# Nanobody replacements against a DUF4399 domain

The target is a DUF4399 domain-containing protein from Gammaproteobacteria.

Target sequence: MDKTFKVKFGVEGIALAPAGDQTANTGHHHLLIDVDQLPAENLPIPMDANHLHFGKAQTETEVTLTPGKHTLQLELGDKNHVPFNPVIVSKKITVTVK

Starting nanobody, numbered sequentially: EVQLQASGGGFVQPGGSLRLSCAASGSTFSNYVIGWFRQAPGKEREFVSAINNPRVIVSYYADSVKGRFTISRDNSKNTVYLQMNSLRAEDTATYYCAPTGIDGDYYEGIYWGQGTQVTVSS

Computed backbone of the complex, before any changes:
Amino acid sequence: MDKTFKVKFGVEGIALAPAGDQTANTGHHHLLIDVDQLPAENLPIPMDANHLHFGKAQTETEVTLTPGKHTLQLELGDKNHVPFNPVIVSKKITVTVK
Amino acid sequence: EVQLQASGGGFVQPGGSLRLSCAASGSTFSNYVIGWFRQAPGKEREFVSAINNPRVIVSYYADSVKGRFTISRDNSKNTVYLQMNSLRAEDTATYYCAPTGIDGDYYEGIYWGQGTQVTVSS
Repeated sequence: MDKTFKVKFGVEGIALAPAGDQTANTGHHHLLIDVDQLPAENLPIPMDANHLHFGKAQTETEVTLTPGKHTLQLELGDKNHVPFNPVIVSKKITVTVK
Repeated sequence: EVQLQASGGGFVQPGGSLRLSCAASGSTFSNYVIGWFRQAPGKEREFVSAINNPRVIVSYYADSVKGRFTISRDNSKNTVYLQMNSLRAEDTATYYCAPTGIDGDYYEGIYWGQGTQVTVSS
């Protein structure tokens, strides 16, 4: 049976801003779902089913998981969707849905 | 690279319903977040809704359509659906589907195609 969670996004040291905002030292969250290897550091984070782009400075989302093992991790991207150097990521969590 | 075809538009009276389909040819939807956008004459294209894959389902809706529209996905048919209920005249637009960010942001260079016309008129 699918299970719905609220995932809260947190970051320290970098202010959130929408994608395209030119304010220095700001970024926005990308939710990495079932991703083992972080994206390449000098290219935009992929925008696909495993790399969800939250470009409006969101601080949370609801996620519905199907049965099975899933991993969730956040990565901060800059105004151009490129990872920071060094990368700013959350702890990768594992969620198992029965 | 993925080719998307929107269909299912038509004429409907206010309060009516339509279901739009977004079908892939030549590849699978499983790797893309798929979003619906619409554009009325003289207005800019605006985000309607988007959905991720069926293993981890994240769905987003523009405020103007919350509670009336439902997005769904059937990867066995490589198709995303937009169920539009309680239609209003302001929903009249050409509707497009495209690979997108979950909140409707997108990279430049998207091929929008011809879309499907929805006309809500008494």

All structures and effects on binding are computed predictions, not experimental measurements.

## D105T

Binder D105, in CDR3, packs against target H53. In this model, D105T appears to leave the binder worse at binding the target. No reliable pose emerges, so the effect of trading a carboxylate for a hydroxyl cannot be traced. The starting design remains the baseline, which changes only when a design improves on it.

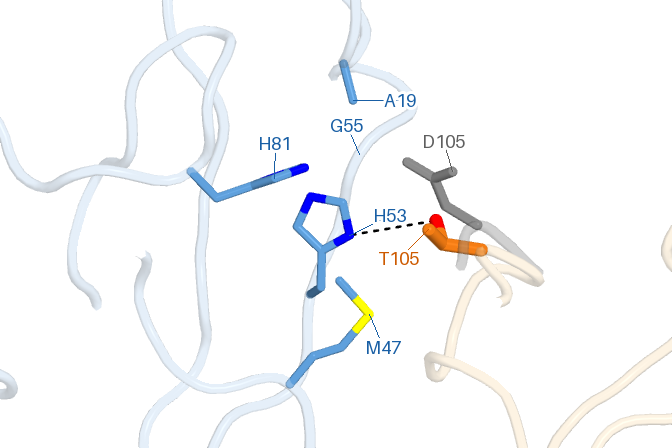
D105T near target H53, G55 and H81, with the old side chain gray, the new one orange and target residues blue. These views use one predicted model apiece and draw its polar contacts as dashes; only those that persist from model to model count as bonds in the text.

## Y32F and Y106M

Binder Y32 (CDR1) grazes target A49, and binder Y106 (CDR3) grazes target M47. With both replacements applied, predicted binding is roughly maintained. The new residues make the same faint contacts, suggesting that neither tyrosine hydroxyl matters much in this pose. The baseline stays.

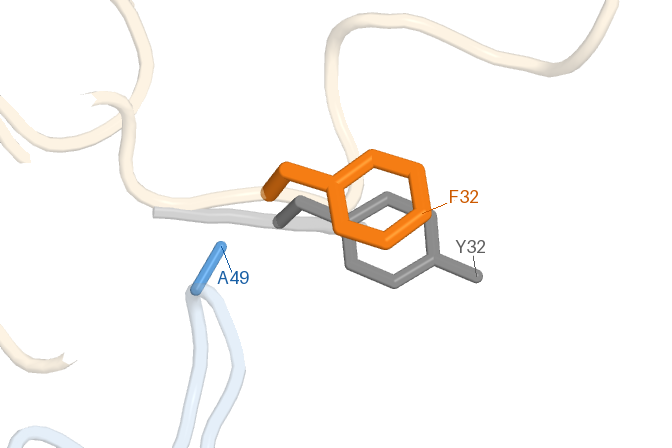
Y32F beside target A49.

## I57L and V58A

In CDR2, binder I57 shares a backbone hydrogen bond with target T64, while binder V58 packs against target L52 and V63. The predicted effect of this pair is unfavorable, and the complex becomes uncertain. Alanine may cover those hydrophobic strand residues poorly, though either replacement could be responsible.

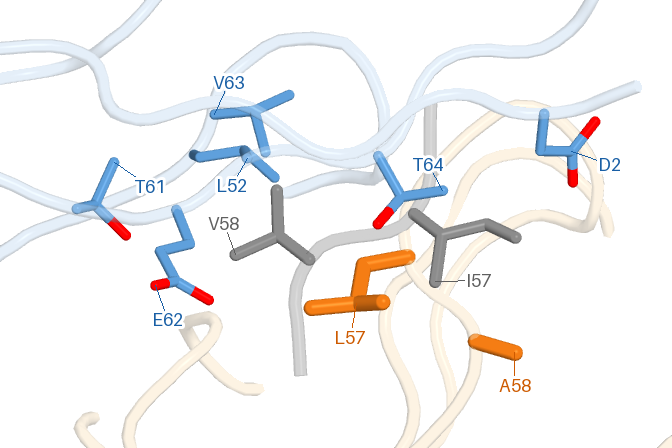
I57L and V58A near target L52, V63 and T64.

## N31F and V56L

Binder N31 (CDR1) hydrogen-bonds to target A49, backbone to backbone. Binder V56 (CDR2) rests against target I33, L65 and H70. From what the model says, these replacements likely diminish binding. The binder has no dependable placement, perhaps because one of the larger side chains crowds its neighbors.

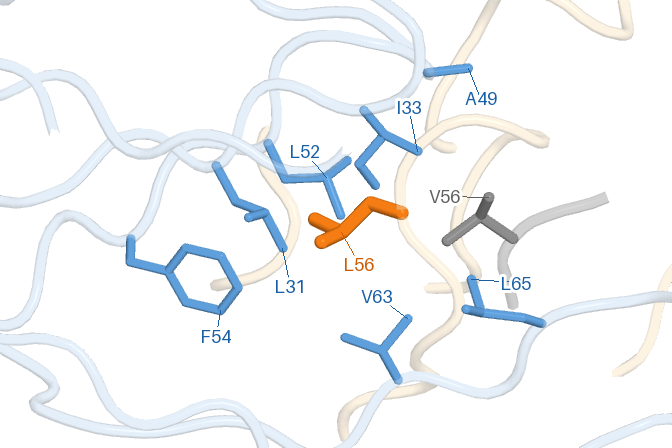
V56L laid onto the earlier design's pose, near target I33, V63 and L65.

## G104H and D105G

In CDR3, binder G104 lightly touches target K56, and binder D105 lies against target H53. In this model, the pair appears to weaken binding and leaves the pose unresolved. Glycine permits backbone angles that other residues resist, so moving it along by one position may reshape the loop.

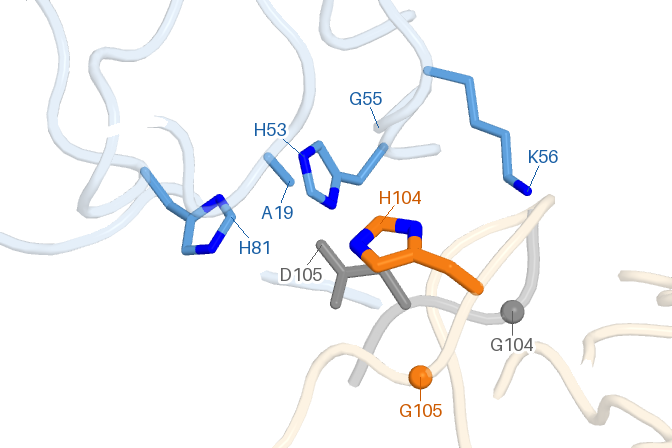
G104H and D105G near target H53, G55 and K56.

## S30I and I102L

Binder S30 (CDR1) just reaches target A49, and binder I102 (CDR3) packs against target F54. With these replacements, predicted binding is reduced, and no convincing complex forms. Leucine keeps the hydrophobicity but branches differently, which might spoil the fit against the ring. S30I could equally be the cause.

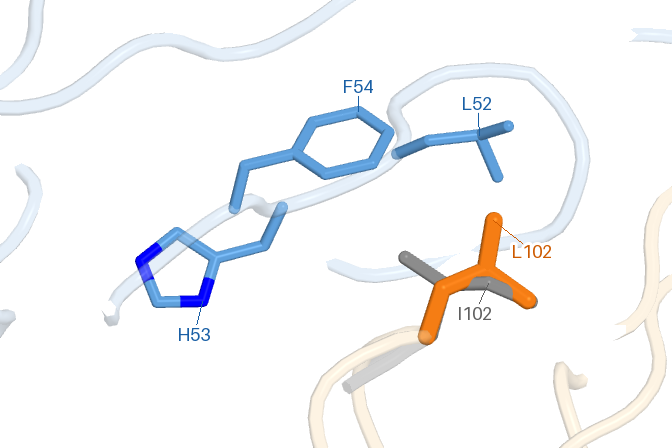
I102L near target L52, H53 and F54.

## V56G and T100E

Binder V56 sits against target I33, L65 and H70, while binder T100 (CDR3) brushes target M47. The computed call on this pair is unfavorable, with no trustworthy pose. Glycine removes the side chain from a largely hydrophobic patch, and glutamate puts charge near methionine. Either might be costly.

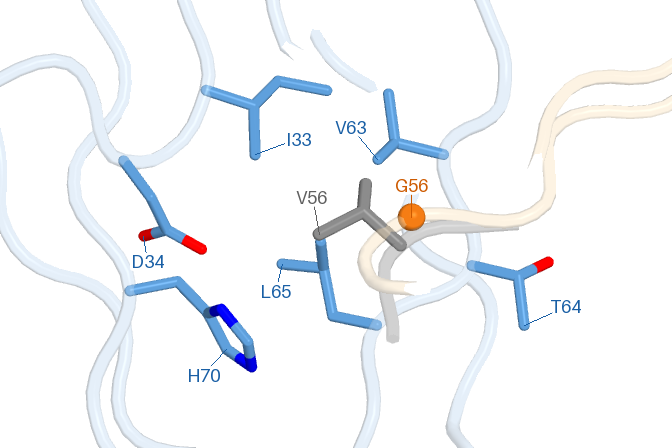
V56G near target I33, L65 and H70.

## V56H and I102N

Binder V56 covers the patch around target I33, and binder I102 meets target F54. The model suggests that these replacements likely diminish binding, and it cannot place the binder with confidence. Both put polar groups against nonpolar surfaces, where they may shed water without finding hydrogen-bond partners.

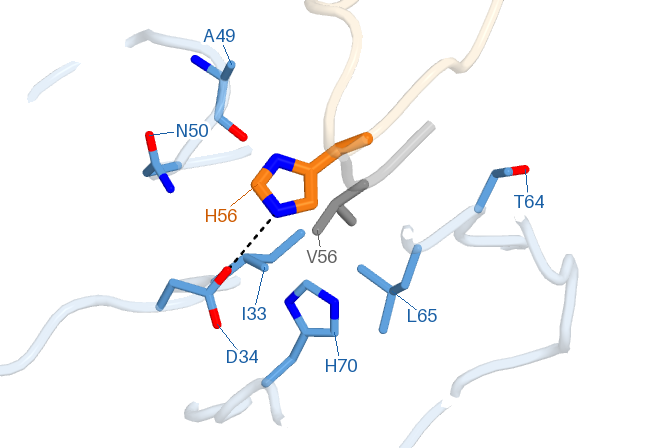
V56H near target I33, L65 and H70.

## G104L and D105N

Binder G104 skims target K56, and binder D105 contacts target H53. In this model, the pair appears to leave the binder worse at binding, and its position is unclear. Asparagine keeps aspartate's shape without the charge. As in the other design that replaces G104, losing the glycine may strain CDR3, but that change is not isolated.

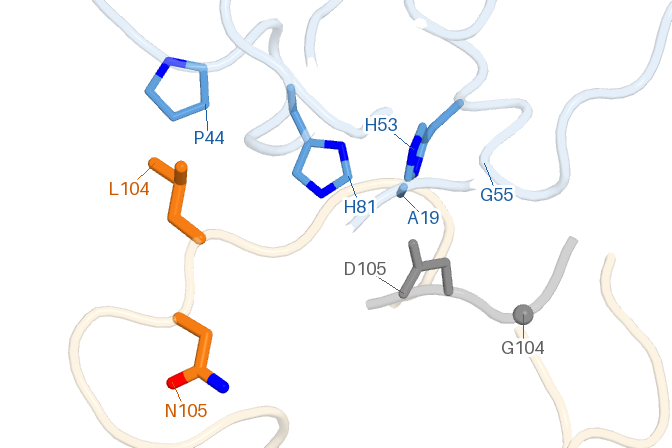
G104L and D105N laid onto the earlier design's pose, near target H53, G55 and H81.

## Y32F and N52R

Binder Y32 grazes target A49. Binder N52 (CDR2) hydrogen-bonds to the backbone of target A49 and packs against target A49 and L52. With both replaced, predicted binding is reduced and the pose is unreliable. Y32F was tolerated alongside Y106M, so suspicion falls on arginine, which may be too long for this close contact.

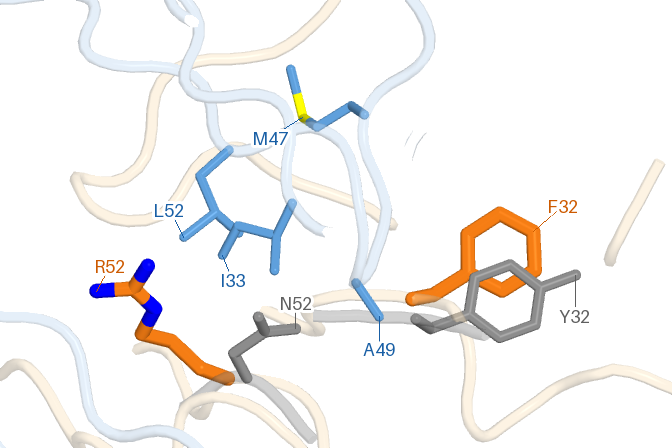
N52R and Y32F near target M47, A49 and L52.

## V56I

Binder V56, which touches target I33, L65 and H70, is now replaced alone. The predicted effect is unfavorable, and no firm pose results. Isoleucine adds only one carbon, so the fit may be sensitive to how the surrounding loop sits.

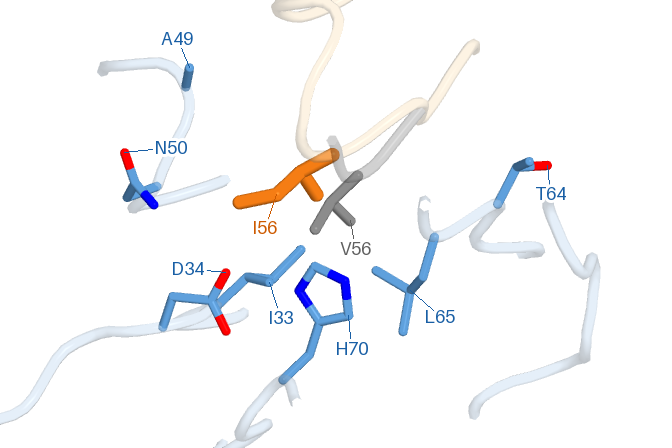
V56I near target I33, L65 and H70.

## P54D

Binder P54, in CDR2, makes only glancing contact with target T66. From what the model says, P54D likely enhances binding by a large margin, and this design becomes the baseline.

The contacts do not explain the gain: D54 still only grazes target T66, and binder D103 stops packing against target F54. Removing proline's ring frees the backbone, and aspartate often suits turns, so CDR2 may settle more easily into its bound shape.

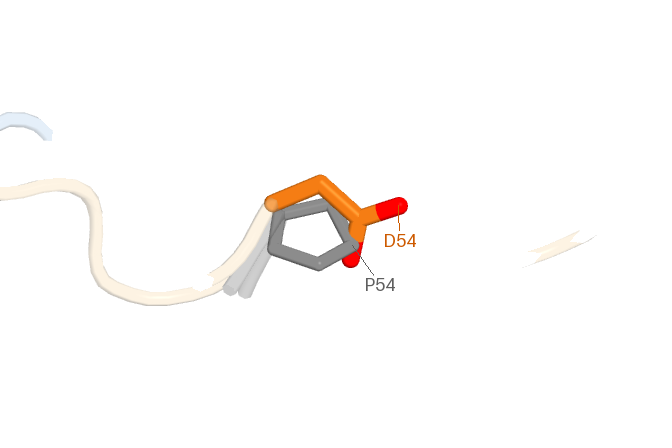
P54D, with no target residue close enough to be drawn.

## D105T with D54 present

In the new baseline, binder D105 only brushes target M47, H53 and H81. In this model, D105T appears to leave the binder much worse at binding, with no credible pose. Such faint contacts hardly explain the drop, so the aspartate may help shape CDR3 in this background.

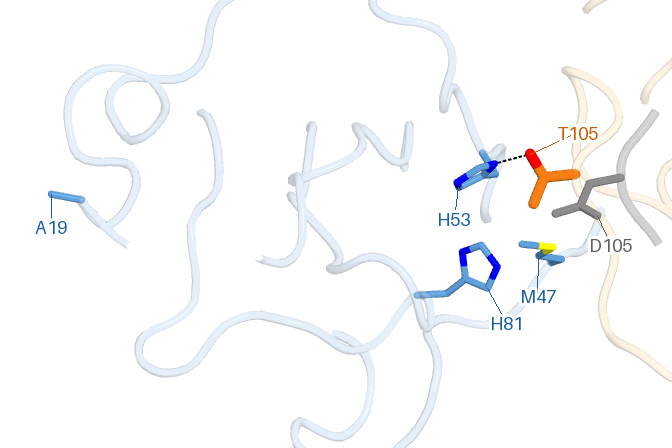
D105T near target M47, H53 and H81.

## V33K and T100Y

Binder V33 (CDR1) packs against target D48, and binder T100 lightly touches target M47. With these replacements, predicted binding is greatly reduced, and the arrangement of the chains is uncertain. Lysine could in principle pair with the target's aspartate, but both new side chains are larger and may lack room.

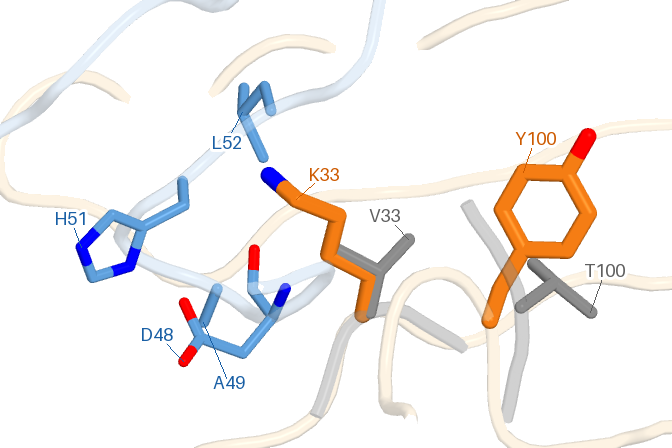
V33K and T100Y laid onto the earlier design's pose, near target D48, A49 and L52.

## Y32L and I102R

Binder Y32 skims target A49, while binder I102 now packs against both target L52 and F54. The computed call on this pair is strongly unfavorable, and no reliable complex emerges. Arginine brings length and charge to a hydrophobic surface, a plausible mismatch, although Y32L may contribute.

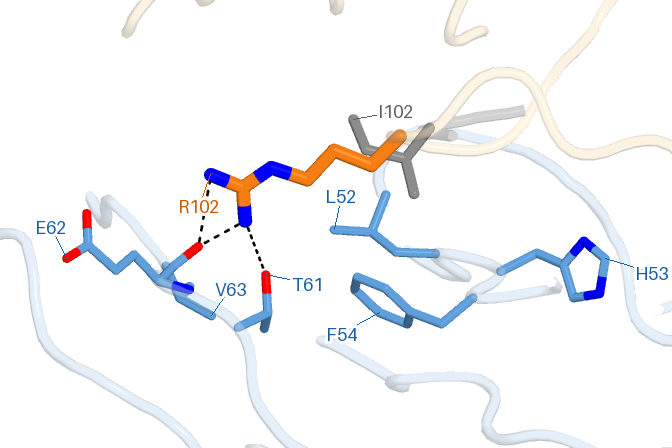
I102R near target L52, H53 and F54.

## I57L

Binder I57 packs against target T64 and shares a backbone hydrogen bond with it. The model suggests that I57L likely diminishes binding sharply. Leucine keeps both interactions, though binder V56 loses touch with target H70, so the contacts explain little. Isoleucine branches at its beta carbon, which favors an extended backbone and may support pairing with the target's strand.

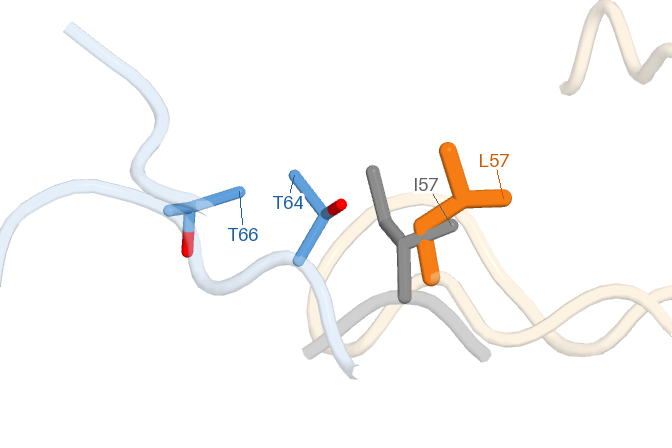
I57L beside target T64 and T66.

## N52T

Binder N52 packs against target A49 and L52 and hydrogen-bonds to the A49 backbone. In this model, N52T appears to leave the binder far worse at binding.

Threonine keeps the packing but loses the hydrogen bond. Binder R55 also loses its backbone pairing with target T66, and binder V56 leaves target H70. New hydrogen bonds from binder N31 to target D48 and binder Y107 to target I45 do not compensate. Asparagine's amide probably has the reach needed to anchor CDR2.

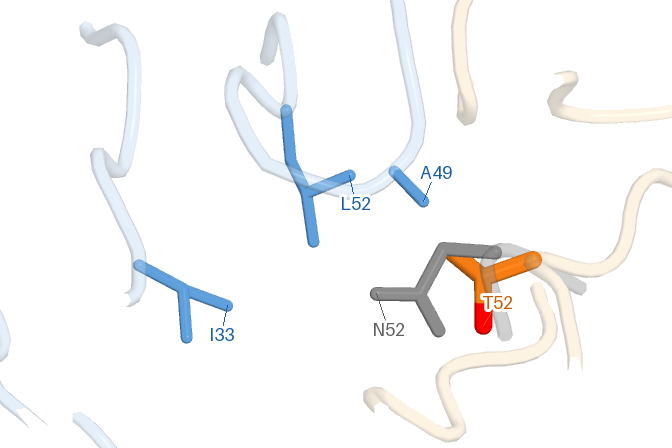
N52T near target I33, A49 and L52.

## V56I and E108R

Binder V56 contacts target I33, L65 and H70, while binder E108 (CDR3) has no persistent target contact. With both replacements applied, predicted binding is enhanced, and this design becomes the baseline.

Binder I56 packs against target I33, N50 and L65, and binder R108 makes no lasting contact. Binder D103 and D105 gain hydrogen bonds to target H53 and H81, respectively. Binder N52 leaves target L52, and binder R55 loses a hydrogen bond to target T66. V56I alone was unfavorable in the starting design, so its fit may depend on D54 or R108, or E108R may supply the gain.

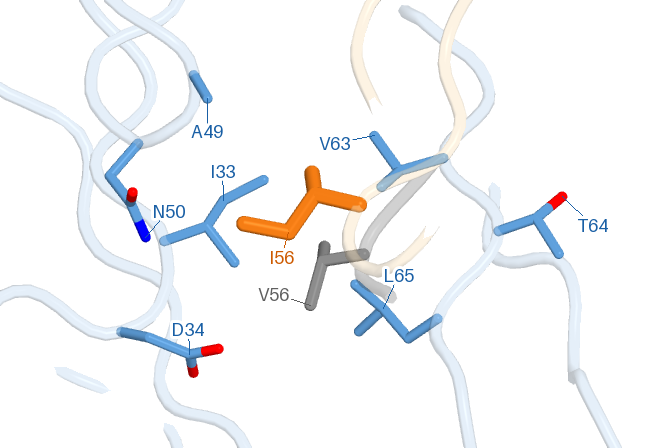
V56I near target I33, N50 and L65.

## F29L and D105T

Binder F29 (CDR1) has no lasting target contact. Binder D105 packs against target H53 and hydrogen-bonds to target H81. The predicted effect of this pair is favorable, and both replacements are kept.

Binder L29 makes no steady contact either. Binder T105 hydrogen-bonds to target H53 and the G55 backbone, and packs against target G55 and K56. Binder Y106 now packs against target H30 and M47 and hydrogen-bonds to the I45 backbone, while binder Y107 gives up M47. Binder I102 leaves target L52, and binder D103 loses its bond to target H53.

Threonine's hydroxyl can donate a hydrogen bond, which may suit this rearranged CDR3. Since D105T alone was unfavorable in both earlier backgrounds, any benefit probably depends on L29, I56 or R108.

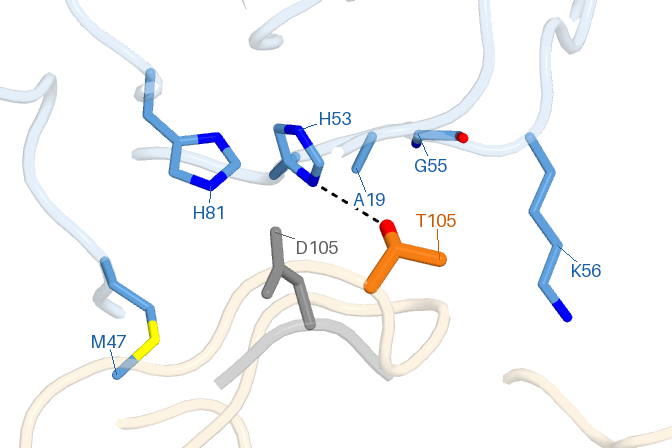
D105T near target H53, G55 and K56.

## What the predictions favor

The best design carries F29L, P54D, V56I, D105T and E108R. It has a confidently modelled interface and is predicted to bind far better than the start.

Final sequence: EVQLQASGGGFVQPGGSLRLSCAASGSTLSNYVIGWFRQAPGKEREFVSAINNDRIIVSYYADSVKGRFTISRDNSKNTVYLQMNSLRAEDTATYYCAPTGIDGTYYRGIYWGQGTQVTVSS

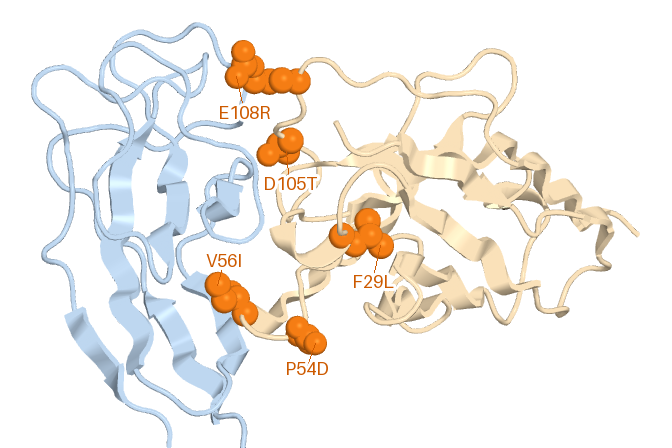
The final complex, with the target pale blue, the binder pale orange and side chains that differ from the start as orange spheres.

The predictions favor a CDR2 that pairs with the target's backbone, through binder I57 at target T64 and binder R55 at target T66. Beta-branched hydrophobic side chains suit binder positions 56 to 58, covering target I33, L65, L52 and V63. Binder N31 and N52 hold the backbone of target A49, with asparagine preferred at 52. Aspartate in place of proline at binder position 54 is the only replacement that helps on its own.

In CDR3, the favored arrangement has hydrophobic I102 against target F54, and polar D103 hydrogen-bonding to target G55, K56 and Q58. The hydroxyl-bearing T105 meets target H53 and G55, while aromatic Y106 lies against target H30, M47, H53 and H81.

The predictions argue against threonine at binder position 52 and leucine at 57. More tentatively, since the evidence comes from paired replacements, they discourage polar residues at 56 or 102, shrinking V58 and replacing G104. I56 and T105 are supported only alongside the other retained replacements, so neither should be assumed to help alone.